Biochemist: Our target is an XRE family transcriptional regulator from Burkholderiales, and the binder is an antibody Fv.

Target sequence: MQSSRLNPPAQKDLRRAFAEAIVERRNELAVSQEMLAEACDLSVSYVSLLERGQRNLTVYSAAKLAAALGMQTSQLVLLAEAKLKNLKRQ

Starting Fv: VH: QVQLQQPGTDLVKPGASVKLSCKASGYTFTLIFLHWVKQRPGQGLEWIGNILPLNGITNQNEKFKNKATLTVDKSSSTAYMHLSSLTSEDSAVYYCAIRYGWDSYWGQGTTLTVSS VL: DIVMTQSQKFMSTSVGDRVSVTCKASQNGKVYLAWYQQKPGQSPKALIYSASKRQSGVPDRFTGSGSGTDFTLTISDVQSEDLTEYFCEQGNARPLTFGGGTKLEIK

Co-folded model of the target and the binder:
Amino acid sequence: MQSSRLNPPAQKDLRRAFAEAIVERRNELAVSQEMLAEACDLSVSYVSLLERGQRNLTVYSAAKLAAALGMQTSQLVLLAEAKLKNLKRQ
Amino acid sequence: QVQLQQPGTDLVKPGASVKLSCKASGYTFTLIFLHWVKQRPGQGLEWIGNILPLNGITNQNEKFKNKATLTVDKSSSTAYMHLSSLTSEDSAVYYCAIRYGWDSYWGQGTTLTVSS
Amino acid sequence: DIVMTQSQKFMSTSVGDRVSVTCKASQNGKVYLAWYQQKPGQSPKALIYSASKRQSGVPDRFTGSGSGTDFTLTISDVQSEDLTEYFCEQGNARPLTFGGGTKLEIK
């Protein structure tokens, strides 16, 4: 099994990694899904689907979410990559 | 460069109200949730709530919903907390704080004394 | 509300020692937990986020560990400036809640 960065993760693992990153950061800020959705101009149902790992995140939606979560898009991606590593260990 | 500036002290009488301020600099004020925290001797730290300055939406600890009102003035990059019907239990240090990236930034706190 | 309990309000230690401050959450939970240091007359300073990750500029002698309901801040090679108060905080559920604090004192 290669652990190289050249091997893209499975789609379900990537969705789950971003879901966990978004949930963790949102809870850290004490922000509801409704507040987050309003802050980034996304529907609450879309935010909910993202947090359940049931939607892929576009780059633009990732940027909107990151800004509303008080971080750069790159920081949100790094948080998700950390979650991805933990998922692979399971 | 991120700074949160708060007045050091305020002395008020019971039953009055007060408006505490927190002036932000060094970041984009409108985009970052700003938190308020109360610290009484012997009671530790209590989270009061937060506000998104962009549109004024708030999320408050239910314990404080009838005590504290959170607002902002976007043009001066200043957050405010209005405390009403003051009692001795409101005597505390009040902090504003943000979480920006991986970092946590705190004001130096305002010591509010409610004395008859 | 999630209650955060720091069962020891005071702990005695000496410079050079290793000391562990504990924090227990009332609900089995998530990984987000922060540790703060507060010196008299100063605002809290964040030391640890996400249970185990050090904030920028925090010395290596501070380490966070634990999961579930039981969390620990360990200070190895205690320095005189470390003899102050430490709080935990949970960010898993609203409202955010803090432990009651643990003061480290000279033995």

Where is the site?

Structural biologist: It spans helices and loops around target residues Glu24 to Ala39 and Gly70 to Leu79. Every structure and outcome here is computed by prediction, not measured. Antibody residues carry VH or VL and are numbered sequentially along each chain; unprefixed residues are the target's.

Biochemist: How does the first round, VH N50M/VL L96K, alter the interaction?

Structural biologist: The predicted interaction is greatly diminished, with no reliable pose. VH Asn50 hydrogen-bonds to the Leu29 and Ala30 backbone, which methionine cannot mimic, and lysine brings charge where VL Leu96 rests against Ala30. Either mutation could be responsible.

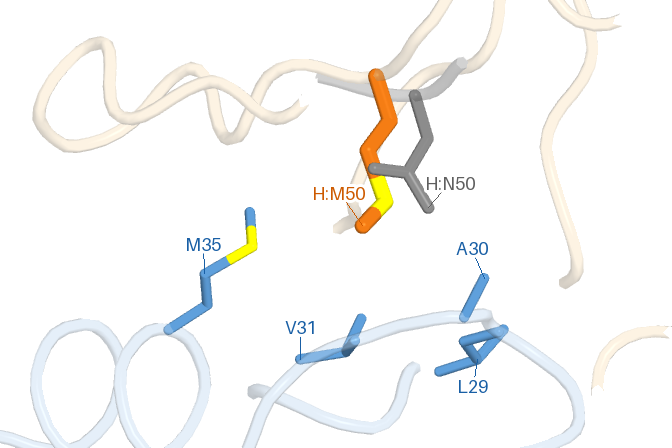
VH N50M beside target Leu29 and Ala30, with the old side chain gray, the new one orange and target residues blue. Here and below, any dashes link polar atoms that lie close in one sampled model; some don't hold up in repeat predictions, and the text doesn't count them.

Biochemist: How would VH F33Y/R99Q/W102F change engagement?

Structural biologist: It sharply weakens modelled engagement, leaving placement uncertain. Three contact points change together: VH Phe33 on Val31 and Met35, VH Arg99 on Glu28 and Leu29, and VH Trp102 on Met71, Gln75 and Leu79.

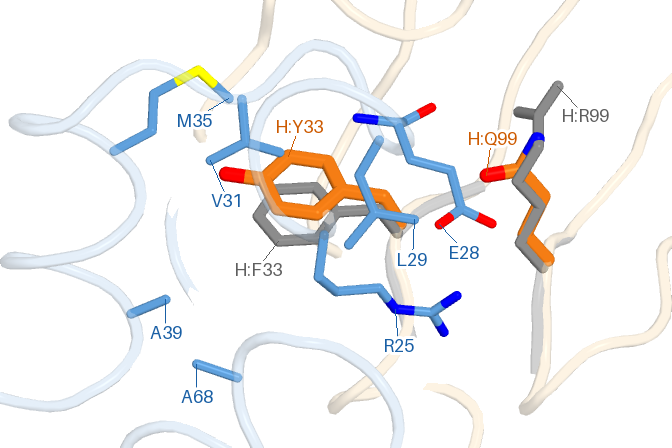
VH F33Y/R99Q laid onto the earlier pose, near target Glu28, Leu29, Val31 and Met35.

Biochemist: What happens to binding with VL Y32R?

Structural biologist: Predicted binding gets much weaker, and no clear pose emerges. VL Tyr32 lies against Glu28. Arginine might seem suited to that acidic neighbor, but apparently cannot replace the ring's packing.

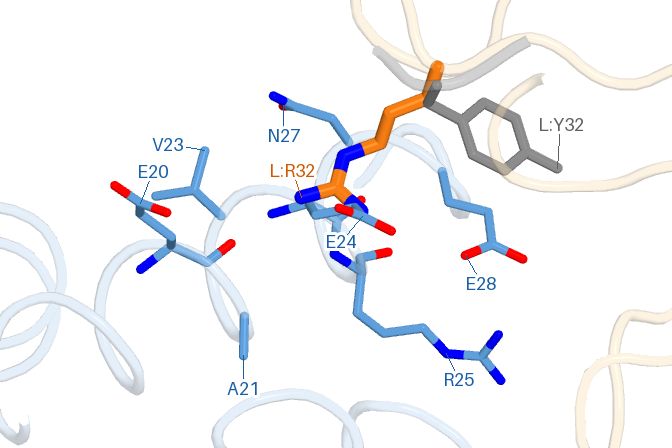
VL Y32R laid onto the earlier pose, near target Glu24, Asn27 and Glu28.

Biochemist: How does VH L31I/L54K with VL V31T alter the interaction?

Structural biologist: The computed interaction is enhanced, making this the parent sequence for the next round. VH Leu54 has no steady partner, whereas lysine hydrogen-bonds to the Glu38 backbone and forms a salt bridge with Asp41. VH Ile31 settles against Ala67, and VL Thr31 grazes Glu24 and Lys83. Charge pairing plausibly helps, though this round cannot separate the mutations.

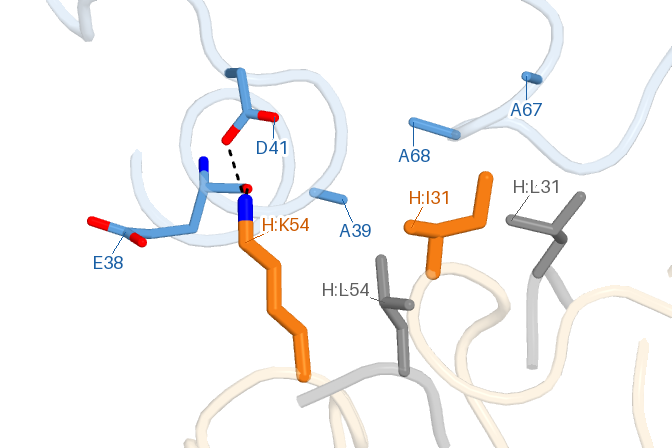
VH L31I/L54K near target Glu38, Asp41 and Ala67.

Biochemist: How would VH W102G change engagement?

Structural biologist: It strengthens predicted engagement and is carried forward. Tryptophan's packing against Met71 and Gln75 gives way to a backbone hydrogen bond with Gly70. VH Lys54 also gains a salt bridge to Glu38, and VL Thr31 a hydrogen bond to Lys83. Removing bulk may let the antibody seat better.

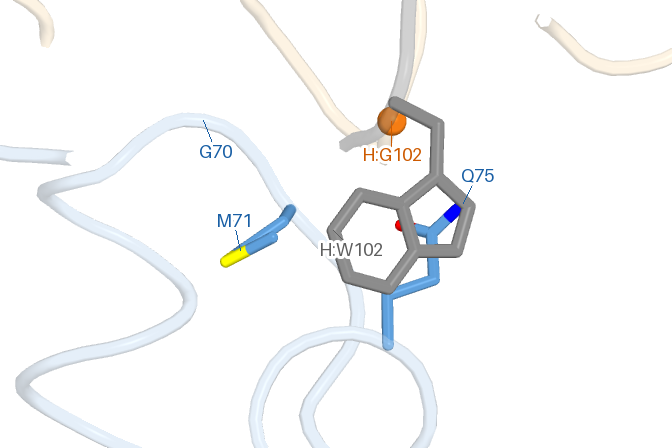
VH W102G near target Gly70, Met71 and Gln75, with the old binder laid onto the new pose.

Biochemist: What happens if we go with VH F33Y alone?

Structural biologist: Modelled binding gets much weaker. Phenylalanine nestles among Val31, Met35, Ala39 and Ala68. Tyrosine hydrogen-bonds to the Met35 backbone but loses both alanines; the pose shifts, and VH Asn50 loses its bond to Leu29. This nonpolar pocket seems to accommodate a hydroxyl poorly.

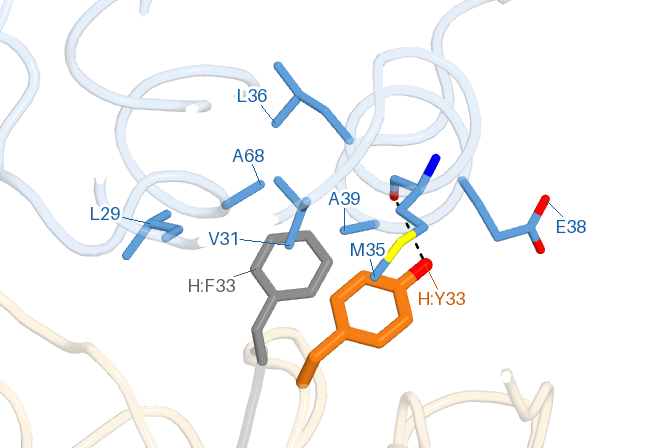
VH F33Y among target Val31, Met35, Ala39 and Ala68.

Biochemist: How does reverting with VH K54L alter the interaction?

Structural biologist: The predicted interaction is greatly diminished, without a dependable pose. Leucine cannot form salt bridges with Glu38 and Asp41, and this single mutation shows that the parent sequence relies on the lysine.

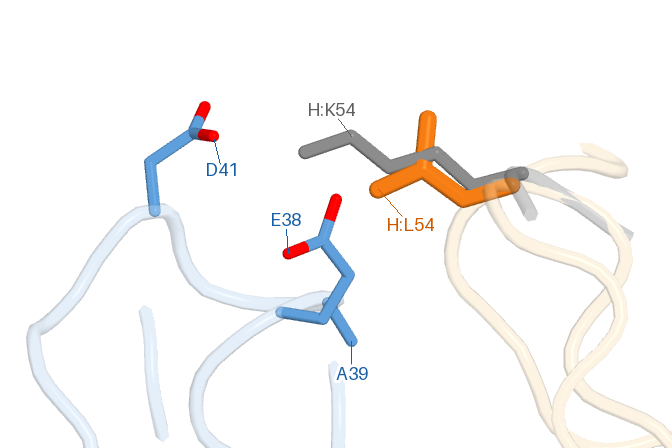
VH K54L laid onto the earlier pose, near target Glu38 and Asp41.

Biochemist: How would VL S50T change engagement?

Structural biologist: It weakens computed engagement. Threonine keeps serine's hydrogen bond to Glu24 and adds one to Glu28, but VL Thr31 loses its bond to Lys83. The added methyl may disturb the local fit.

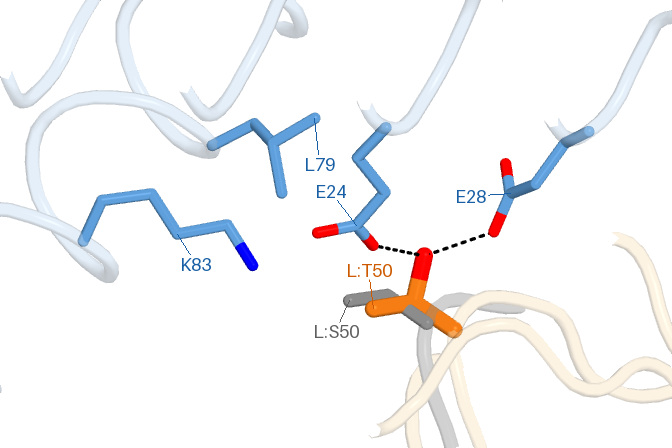
VL S50T near target Glu24, Glu28 and Lys83.

Biochemist: What happens to binding with VH H35W?

Structural biologist: Nothing really; predicted binding is roughly unchanged, so histidine stays. Either ring leans on Leu29. New contacts elsewhere, including VL Tyr49 against Met71, may offset lost backbone bonds from VH Gly101 to Gly70 and VL Gly91 to Glu28.

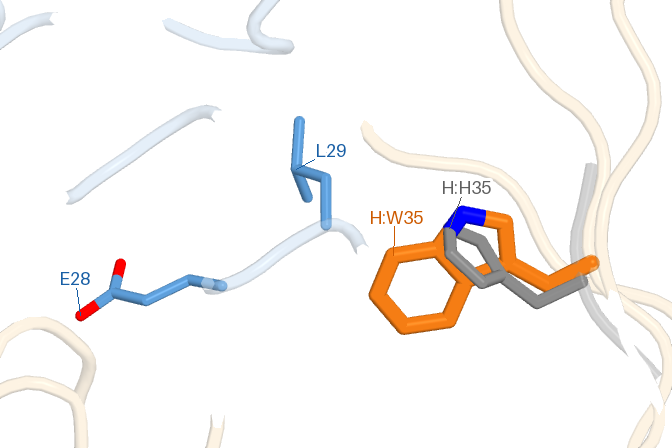
VH H35W beside target Glu28 and Leu29.

Biochemist: How does VH N50Y/N55H/N59M alter the interaction?

Structural biologist: The modelled interaction is severely diminished, and the pose is unresolved. VH Asn55 only brushes Glu38, but VH Asn50 and VH Asn59 both hydrogen-bond to the backbone around Ala30. Their bulkier replacements probably cannot reproduce that geometry.

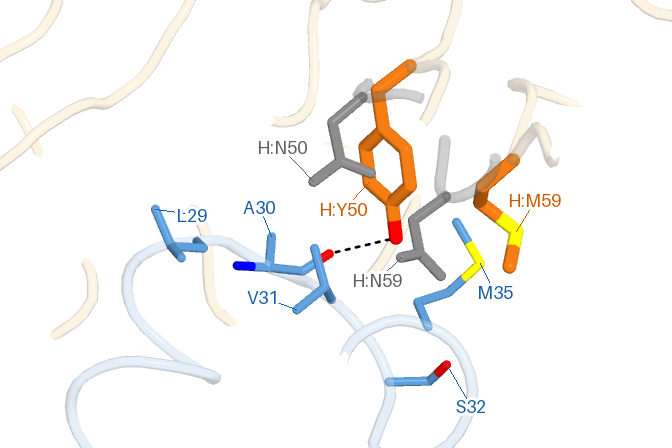
VH N50Y/N59M near target Leu29, Ala30 and Met35.

Biochemist: How would VH G102D/VL R94L change engagement?

Structural biologist: It greatly weakens predicted engagement, with no trustworthy pose. Aspartate adds bulk and charge where VH Gly102 meets the Gly70 backbone, while leucine replaces the arginine resting on Ala30. Either could hurt.

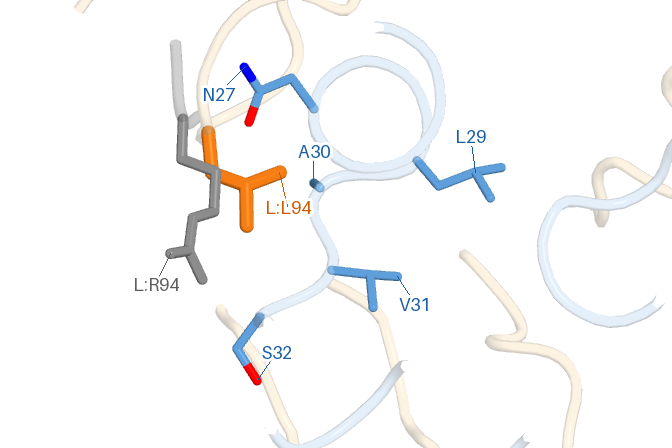
VL R94L laid onto the earlier pose, near target Ala30 and Ser32.

Biochemist: What happens if we go with VH L52Y/VL Y32S?

Structural biologist: Expected binding gets far weaker. VH Tyr52 keeps leucine's contact with Ala39 but not Glu38, and VH Lys54 loses its hold on Glu38 too. Meanwhile, the small VL Ser32 gives up the ring's packing against Glu24 and Asn27.

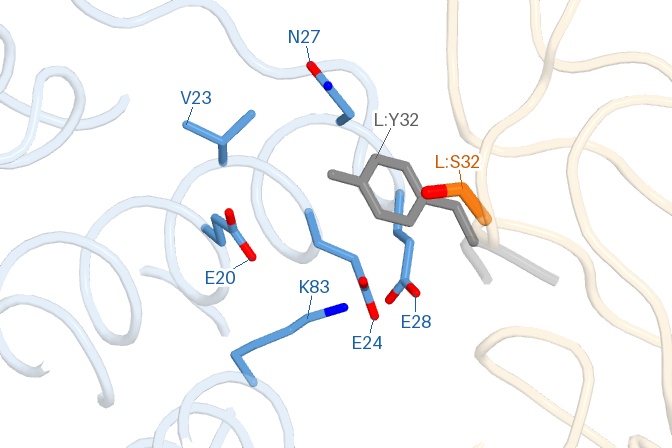
VL Y32S near target Glu24 and Asn27.

Biochemist: How does VH K54T alter the interaction?

Structural biologist: The computed interaction is greatly diminished, with no settled pose. Threonine is polar but short and uncharged. Together with the leucine result, this suggests that Glu38 and Asp41 call for reach and positive charge.

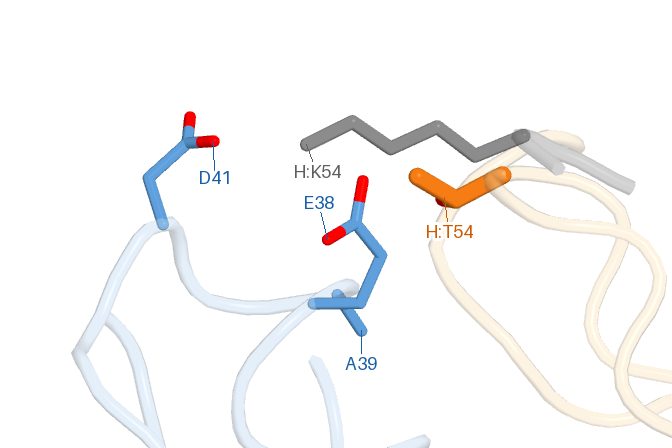
VH K54T laid onto the earlier pose, near target Glu38 and Asp41.

Biochemist: How would VH G101Q/VL N92Y change engagement?

Structural biologist: It strengthens predicted engagement, and both mutations join the parent sequence. VH Gln101 trades glycine's backbone bond to Gly70 for glancing contacts with Gly70, Met71, Gln72 and Gln75. VL Tyr92, like the asparagine, only skims Asn27. These contacts don't explain the gain.

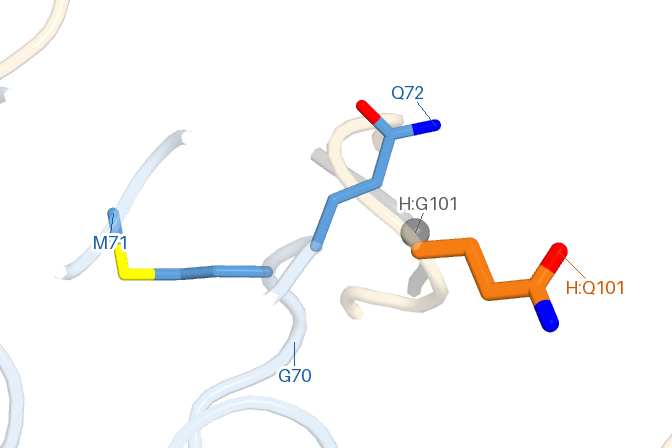
VH G101Q near target Gly70, Met71 and Gln72.

Biochemist: What happens to binding with VH R99V/Q101G?

Structural biologist: Modelled binding is about the same, so the parent sequence stands. Valine keeps the Leu29 contact, adds Gly70 and removes a positive charge near Arg25, while VH Gly101 makes only faint contacts. Glutamine may be dispensable there, unless the two effects cancel.

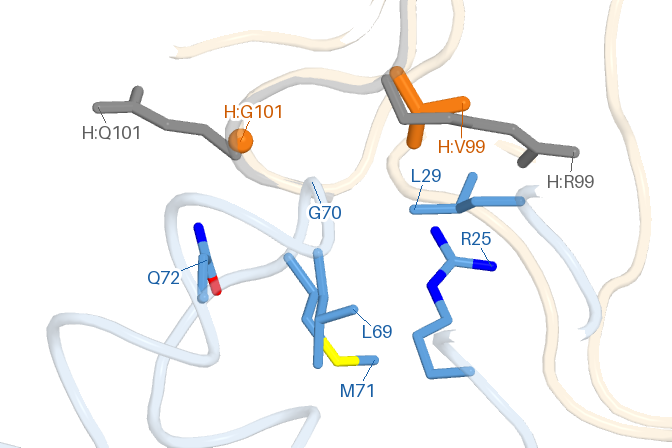
VH R99V/Q101G near target Arg25, Leu29 and Gly70.

Biochemist: How does VH I32L/F33Y alter the interaction?

Structural biologist: The predicted interaction is sharply diminished, with no convincing pose. VH Ile32 hardly reaches Ala67, whereas VH Phe33 occupies the pocket by Val31 and Met35. Tyrosine is the likelier cause, given its effect alone.

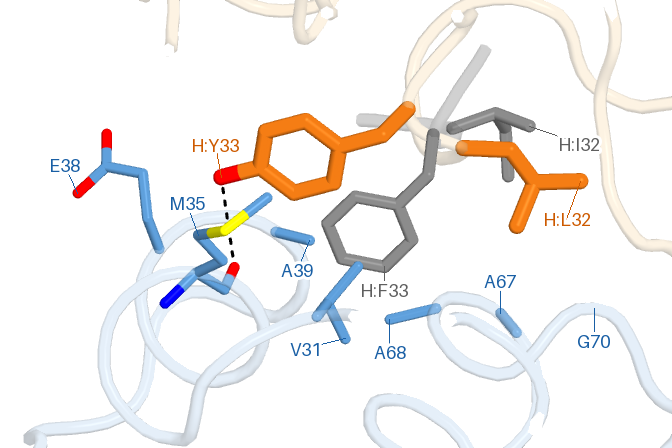
VH I32L/F33Y near target Val31, Met35, Ala67 and Ala68.

Biochemist: How would VH G102V/VL Y32F change engagement?

Structural biologist: It greatly weakens computed engagement. Locally, little looks amiss: valine keeps the Gly70 bond and adds packing with Met71 and Gln75, and phenylalanine still covers Glu24 and Asn27. However, VH Phe33 loses Ala68 and VH Lys54 its Glu38 salt bridge, so the cost may arise across the interface.

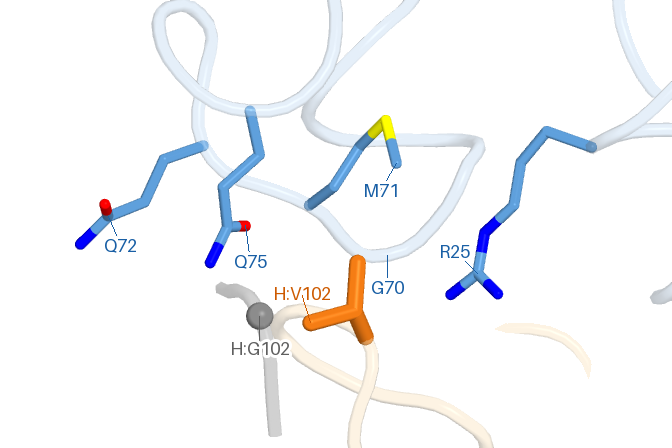
VH G102V near target Gly70, Met71 and Gln75.

Biochemist: What happens if we go with VH N50S/VL G91N?

Structural biologist: Predicted binding gets much weaker. Serine appears too short for asparagine's hydrogen bonds to Leu29 and Ala30. VL Asn91 touches Glu28 without glycine's backbone bond, and VL Thr31 loses its bonds to Glu24 and Lys83.

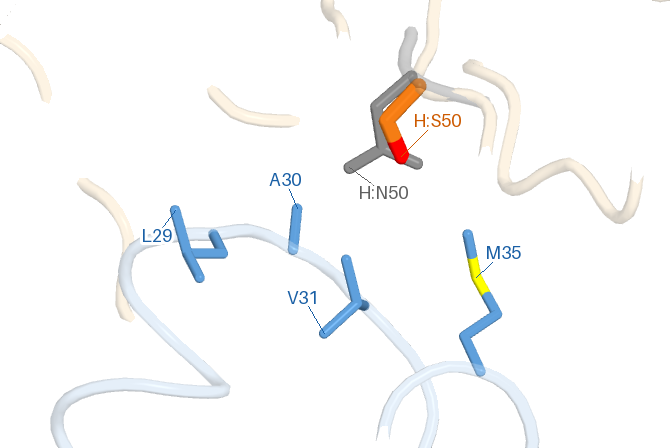
VH N50S near target Leu29 and Ala30.

Biochemist: Which design comes out best overall?

Structural biologist: The one carrying VH L31I/L54K/G101Q/W102G and VL V31T/N92Y. It has a confidently modelled interface and is predicted to bind far better than the starting Fv.

Final Fv: VH: QVQLQQPGTDLVKPGASVKLSCKASGYTFTIIFLHWVKQRPGQGLEWIGNILPKNGITNQNEKFKNKATLTVDKSSSTAYMHLSSLTSEDSAVYYCAIRYQGDSYWGQGTTLTVSS VL: DIVMTQSQKFMSTSVGDRVSVTCKASQNGKTYLAWYQQKPGQSPKALIYSASKRQSGVPDRFTGSGSGTDFTLTISDVQSEDLTEYFCEQGYARPLTFGGGTKLEIK

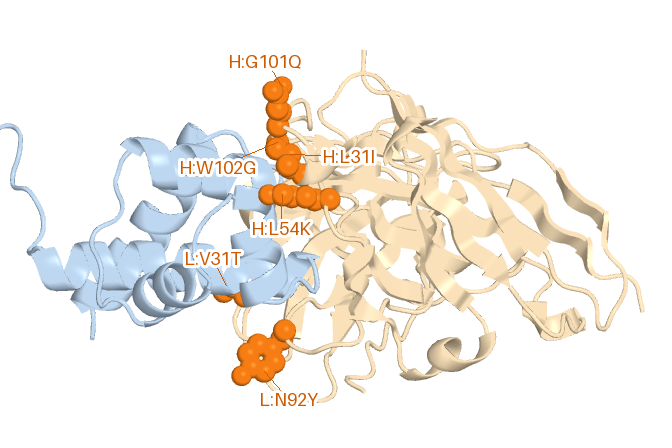
The whole final complex, with the target pale blue, the binder pale orange and side chains that differ from the start as orange spheres.

Biochemist: So what does this target want from a binder?

Structural biologist: The predictions most clearly favor a long, positive VH Lys54 beside Glu38 and Asp41, a nonpolar VH Phe33 in the pocket by Val31 and Met35, and a tiny VH Gly102 against the Gly70 backbone. Near Glu24, they prefer aromatic VL Tyr32 and small, polar VL Ser50. Combined mutations suggest, less firmly, keeping VH Asn50, VH Asn59 and VL Gly91 to hydrogen-bond with the backbone from Glu28 to Ala30. VH position 35 accepts histidine or tryptophan against Leu29.

They disfavor a hydroxyl on VH Phe33, leucine or threonine in place of VH Lys54, arginine in place of VL Tyr32, and probably bulk at VH position 102. In these predictions, an extra local contact seldom pays when established contacts elsewhere are lost.